A nanobody against a Shinella MurR/RpiR family regulator

Our starting design is a nanobody that sits against a largely helical face of its target, a MurR/RpiR family transcriptional regulator from Shinella, of which this may be a single domain. Every structure and outcome here is computed, and no binding measurement enters the story.

The target: MPTIQKLKEQIARGEHSFGVEQQRALSLLFDHPDVAAFGRLPSVANRCGVSQTTIVHLAKKAGFLGFKEMRAAFQRHLLERSSYCSPQGSVD

The starting nanobody: EVQLVESGGGVVQPGGSLRLSCVASRIISDLWAMAWYRQTPGNQRDWLATIFSDGSKEYADSVKGRFTVSRDNAKNTVYLQMNSLRPEDTALYYCRDQGRGYWGQGTLVTVSS

Here is the predicted structure of the unmutated complex.
Amino acid sequence: MPTIQKLKEQIARGEHSFGVEQQRALSLLFDHPDVAAFGRLPSVANRCGVSQTTIVHLAKKAGFLGFKEMRAAFQRHLLERSSYCSPQGSVD
Amino acid sequence: EVQLVESGGGVVQPGGSLRLSCVASRIISDLWAMAWYRQTPGNQRDWLATIFSDGSKEYADSVKGRFTVSRDNAKNTVYLQMNSLRPEDTALYYCRDQGRGYWGQGTLVTVSS
């Protein structure tokens, strides 16, 4: 069962095959997880500057069944972060 | 294409500290995940740490608590602060763009008394 944390761990180790547009979209979604957590597919695609197809494909490549499951994973991620406010990665 | 240039390597005694720098030639908005690796002769490059653009960080167990990755977006630079260095940390250290897979040339760290 994929989680946003596991996805980030895979990316951190270089263990991914995302294309350039998918990486750009994921960068925005990691910076602004509320966009994925609360947005509808057309608005998420527009915010990321990519097609809706790109969002669906990156969700599947990340191991989700589709956009809705990825959205649910981001919702869970936000709830976990608000409960465990850890500064593991010191600010710049 | 992104060019990555590491610096800050040198010779240091056990228990010492060094800070490595990796300067990227481009704005890194699309390359949100920057990593440090190291390599000893005859071995694969080992992943050490990654920093994401949102500030989150991941570390290999072997360096947790001793190494800290950070970034300065205004300078397009990623840092690796290495503390409590051991002879086993002697290696060629590389930065890598985890999105597109570009490598720097490496900077040598020698930990020796």

Numbering is sequential along each chain, with no antibody scheme, and residues are the nanobody's unless marked as the target's. In CDR1, W32 lies across target I11, Q23, L26, S27 and F30. In CDR2, F52 covers target K8, I11, A12 and F30, while D54 and S56 engage target K8 and E58 hydrogen-bonds to target Q5. Y37, W47, T50 and Q98 bond to the target backbone at A12 or R13, and the CDR3 backbone reaches target H16 and Q23. Each variant is built on the best design so far, which we call the working design.

1. With S53→G/G99→S, the complex is predicted to hold less tightly than the working design's. In CDR2, position 53 gives up a glancing touch on target S27 and D31, and D54 no longer rests against that D31. In CDR3, the new serine adds a hydrogen bond to target Q23, evidently without net benefit. We keep the starting design.

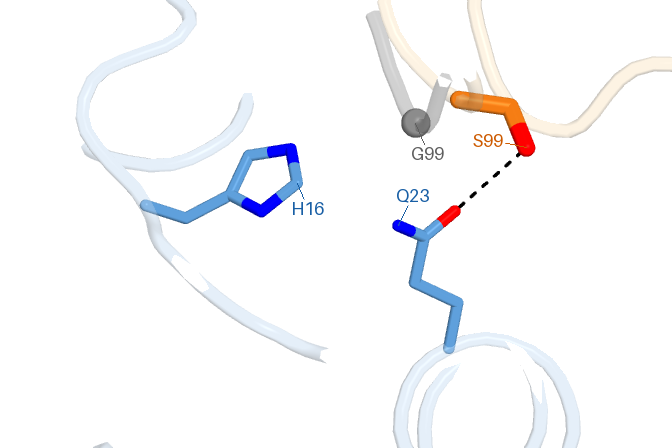
G99→S beside target H16 and Q23, with the old side chain gray, the new one orange and target residues blue. Only one of the repeated predictions is pictured each time, with dashes for its possible hydrogen bonds; some don't hold up in repeat predictions, and the text doesn't count them.

2. A33→V improves predicted binding. This CDR1 alanine only grazes target I11, whereas valine sits firmly against it. The extra methyl groups probably fill a gap beside a hydrophobic side chain that W32 and F52 also contact. This becomes the working design.

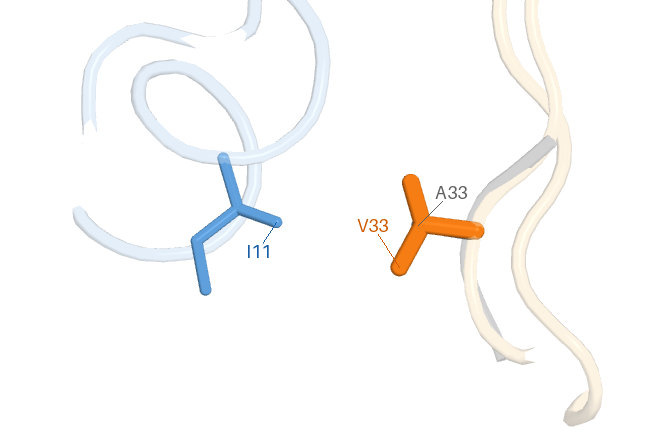
A33→V beside target I11.

3. The D30→N/E58→I variant's computed binding outperforms the working design's. In CDR1, asparagine finds a hydrogen bond to target S27, where aspartate had no stable contact. Isoleucine 58 gives up the bond to target Q5, but removes a negative charge near target E9 and lies along target K8, E9 and A12. Either edit could be responsible, and both go forward.

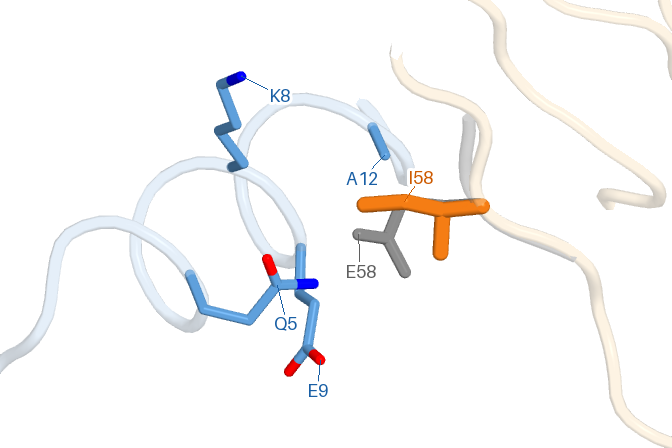
E58→I among target Q5, K8, E9 and A12.

4. I28→S gives a complex predicted to be tighter than the working design's. Neither residue at this CDR1 position makes lasting contact with the target, so the effect seems indirect. Q98 now nestles against target A12 and G14, and D54 is no longer close to the like charge of target D31. Perhaps the loop settles differently. We carry S28 forward.

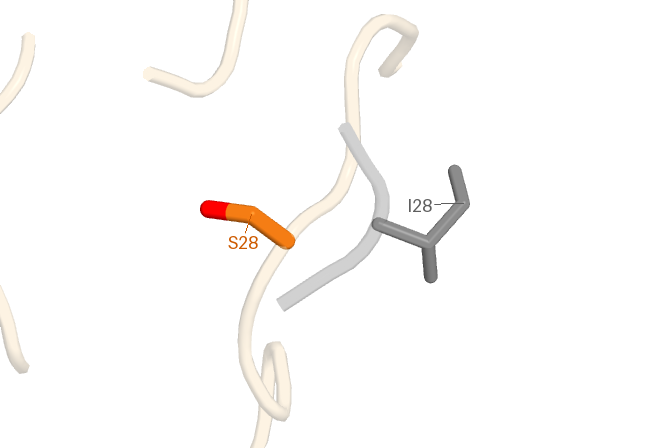
I28→S, with the old binder laid onto the new pose and no target residue close enough to draw.

5. R100→K has essentially no effect on predicted binding. Both long, positive side chains merely skim target V20 and Q23 from CDR3, so little changes at the interface. The working design keeps arginine.

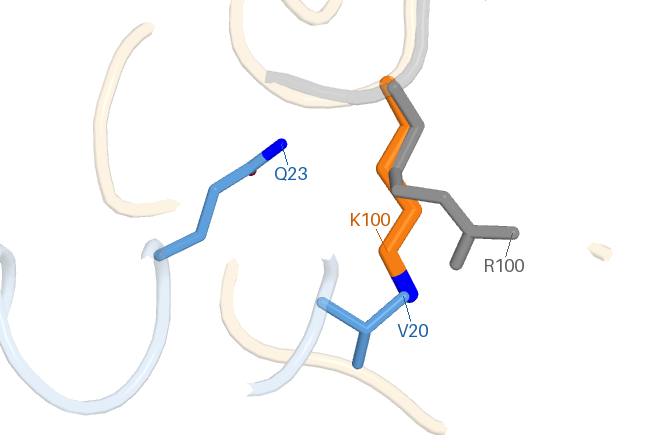
R100→K near target V20 and Q23.

6. In the prediction, W32→F/D54→Y falls far short of the working design. Phenylalanine leaves the tryptophan's patch, and its hydrogen bond to target Q23, for target V20 and R24. Tyrosine loses the salt bridge to target K8 and lies against target S27, L28 and D31. The interface appears to slide, perhaps because two anchors go at once, and we keep neither edit.

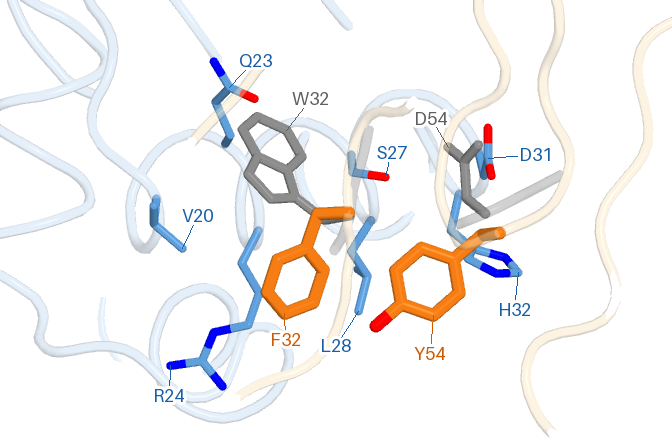
W32→F/D54→Y with target V20, Q23, R24, S27, L28, D31 and H32, the old binder laid onto the new pose.

7. The I58→E complex is modelled as much weaker than the working design's. Restoring glutamate keeps the contact with target A12 but loses target K8 and E9. N30, W32 and S53 also lose their hydrogen bonds to target S27, Q23 and D31, despite new contacts in CDR3. An acid seems poorly suited beside target E9, which suggests that isoleucine contributed in variant 3. It stays.

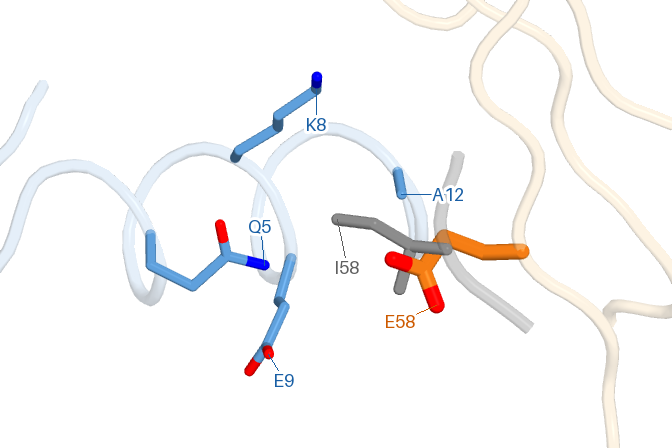
I58→E among target Q5, K8, E9 and A12.

8. I58→G/R100→T sharply weakens predicted binding. Threonine makes closer contact with target V20 and Q23 than arginine does, but glycine leaves nothing to cover target K8, E9 and A12. Losing that cover is a plausible cause, although the pair does not isolate it. Both edits are dropped.

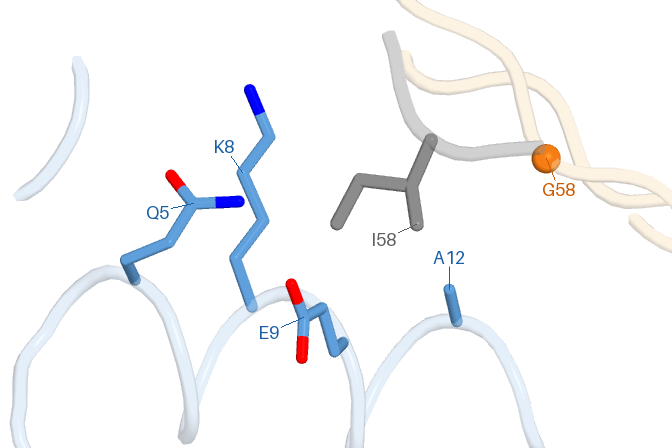
I58→G among target Q5, K8, E9 and A12.

9. The S56→D/G99→S variant is expected to underperform the working design by a wide margin. Locally it looks attractive: aspartate turns a hydrogen bond with target K8 into a salt bridge, and serine again bonds to target Q23. But N30, W32 and S53 lose their hydrogen bonds, and D54 comes close to the negative charge of target D31. The local gains seem to disturb the wider fit, and we keep neither.

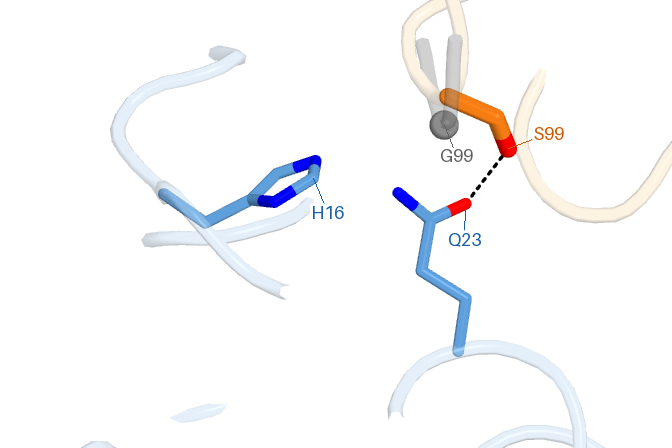
G99→S beside target H16 and Q23.

10. V33→T yields a complex predicted to be far less tight. Threonine has nearly the shape of valine, but with a hydroxyl in place of one methyl it hardly reaches target I11. N30 and D54 also lose hydrogen bonds. We can infer that this spot needs nonpolar character as well as size, so valine remains.

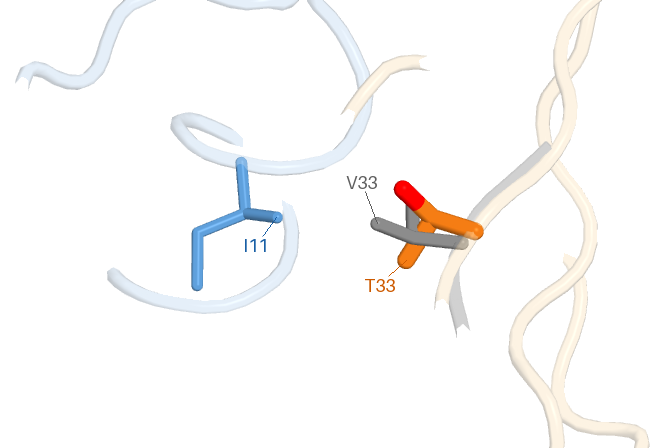
V33→T beside target I11.

11. I58→V leaves predicted binding about where it was. The shorter side chain retains only target A12, while S56 now leans on target K8 and D54 on target F30. Glutamate also retained only A12, so valine's tolerance probably reflects its hydrophobic character. The working design keeps isoleucine.

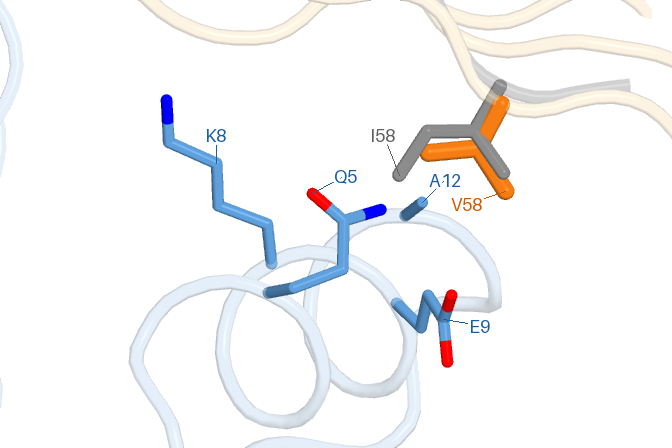
I58→V among target Q5, K8, E9 and A12.

12. The V33→P variant's modelled binding lags far behind the working design's. Proline makes only marginal contact with target I11, and neighbouring W32 loses both target F30 and its bond to target Q23. The ring may constrain the backbone and unseat the tryptophan. We stay with valine.

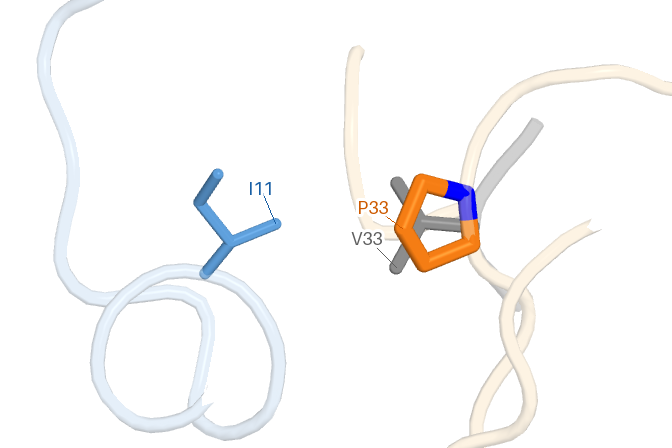
V33→P beside target I11.

13. With F52→K, the complex is predicted to be far weaker. Phenylalanine covers target K8, I11, A12 and F30, whereas the lysine variant cannot be placed reliably, so we have no new contacts to read. A positive charge is probably unwelcome on this mostly nonpolar patch, especially beside target K8. F52 stays.

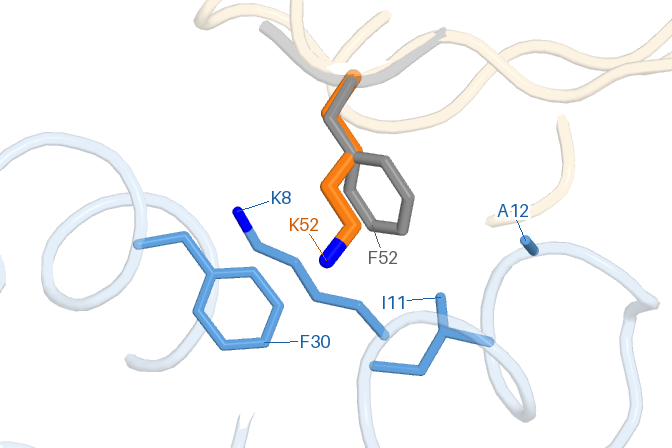
F52→K with target K8, I11, A12 and F30, the variant laid onto the earlier design's pose.

14. I58→F makes no real difference to computed binding. The ring covers target K8, E9 and A12 and extends to target Q5, with no evident return for the extra reach. This position seems to accept hydrophobic side chains of quite different sizes. We retain isoleucine.

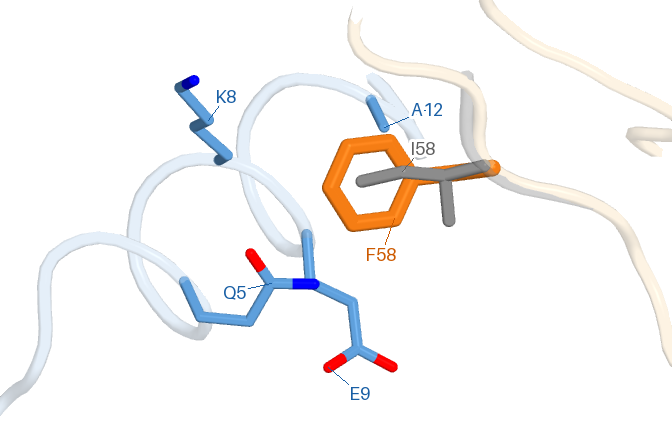
I58→F among target Q5, K8, E9 and A12.

15. The S53→G variant's predicted binding parallels the working design's. Serine's hydrogen bond to target D31 gives way to a faint touch, so that bond appears dispensable. This casts suspicion on G99→S in variant 1, although the background differs. Serine stays.

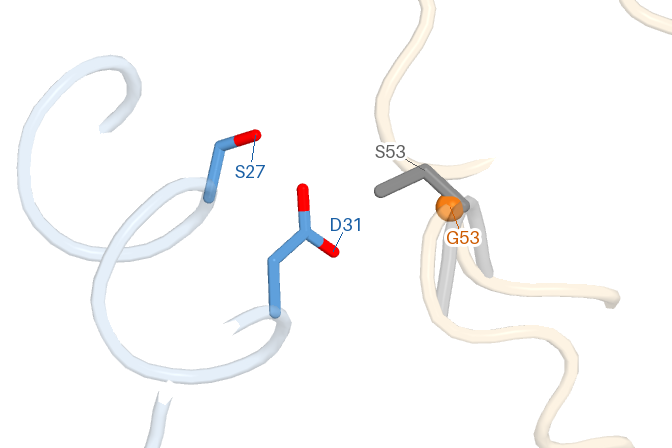
S53→G near target S27 and D31.

16. The Q98→N/G99→A complex is expected to be much looser than the working design's. Asparagine keeps the hydrogen bonds to target A12 and H16 but no longer rests against A12. Alanine keeps the backbone bond to target Q23, while W32 loses its own bond there. The shorter reach at 98 or the added bulk at 99 could be the cause, and neither edit is kept.

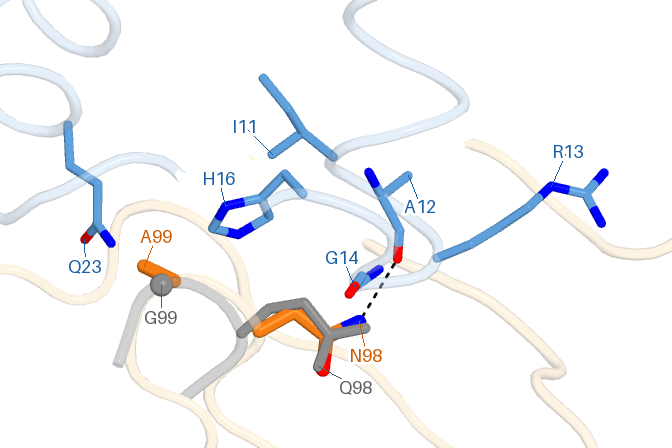
Q98→N/G99→A with target I11, A12, R13, G14, H16 and Q23.

17. W32→F/T50→D greatly weakens modelled binding. This time phenylalanine stays on most of the tryptophan's patch but, smaller and lacking a ring NH, loses target Q23. Aspartate gives up threonine's hydrogen bond to the backbone of target A12 and puts a charge against that small nonpolar residue. Q98 also loses its bond to target H16. We cannot divide the cost between the edits, and we discard both.

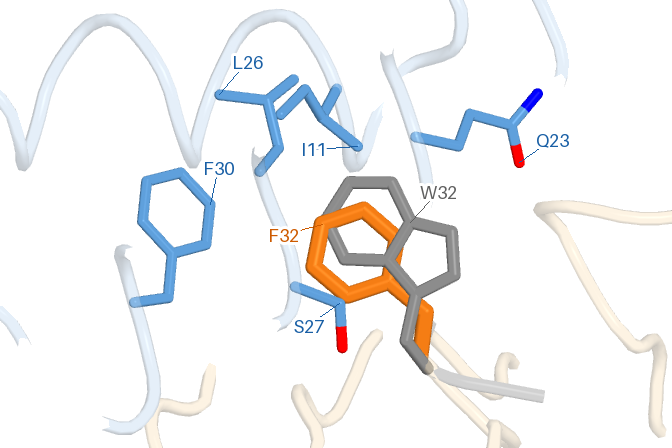
W32→F among target I11, Q23, L26, S27 and F30.

18. The V33→I/R100→Q variant is predicted to trail the working design substantially. Isoleucine still contacts target I11, and glutamine gains hydrogen bonds to target Q23 and the backbone of target F18. However, W32 loses target I11 and its bond to target Q23. Each new residue may compete with the tryptophan for a partner, and the working design stands.

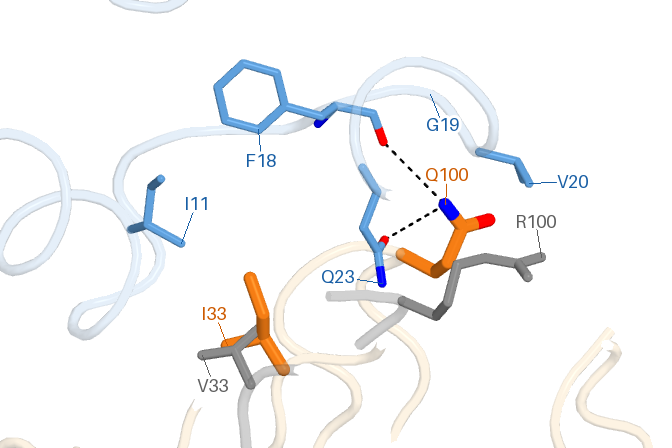
V33→I/R100→Q with target I11, F18, G19, V20 and Q23.

The best design overall is therefore variant 4, carrying I28→S/D30→N/A33→V/E58→I. It is predicted to bind far better than the start, and its interface is modelled with confidence.

Its sequence: EVQLVESGGGVVQPGGSLRLSCVASRISSNLWVMAWYRQTPGNQRDWLATIFSDGSKIYADSVKGRFTVSRDNAKNTVYLQMNSLRPEDTALYYCRDQGRGYWGQGTLVTVSS

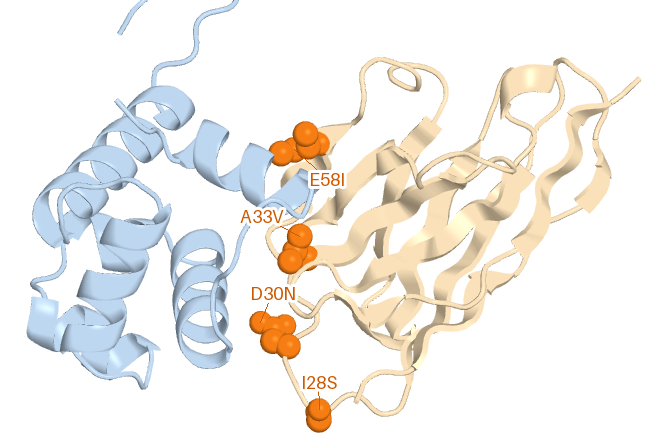
The whole final complex, with the target pale blue, the binder pale orange and side chains that differ from the start as orange spheres.

So what does this target want? The predictions favor nonpolar cover over target I11, A12 and F30: phenylalanine at 52, valine at 33 and tryptophan at 32, although that tryptophan was replaced only alongside other edits. At 58, beside target K8, E9 and A12, they favor a hydrophobic side chain, with isoleucine, valine and phenylalanine faring alike.

Around this core, the favored design holds the backbone of target A12 with W47, T50 and Q98, meets target K8 with D54 and S56, and reaches target S27 with N30. Away from the contacts, serine is preferred to isoleucine at 28, while 53 tolerates glycine and 100 tolerates lysine.

The predictions argue against glutamate at 58, lysine at 52, and threonine or proline at 33. They also suggest keeping glycine at 99, since every variant with a side chain there fares worse, though each carries a second edit. Finally, they give little reason to chase an extra hydrogen bond or salt bridge when it costs contacts that the nanobody already has.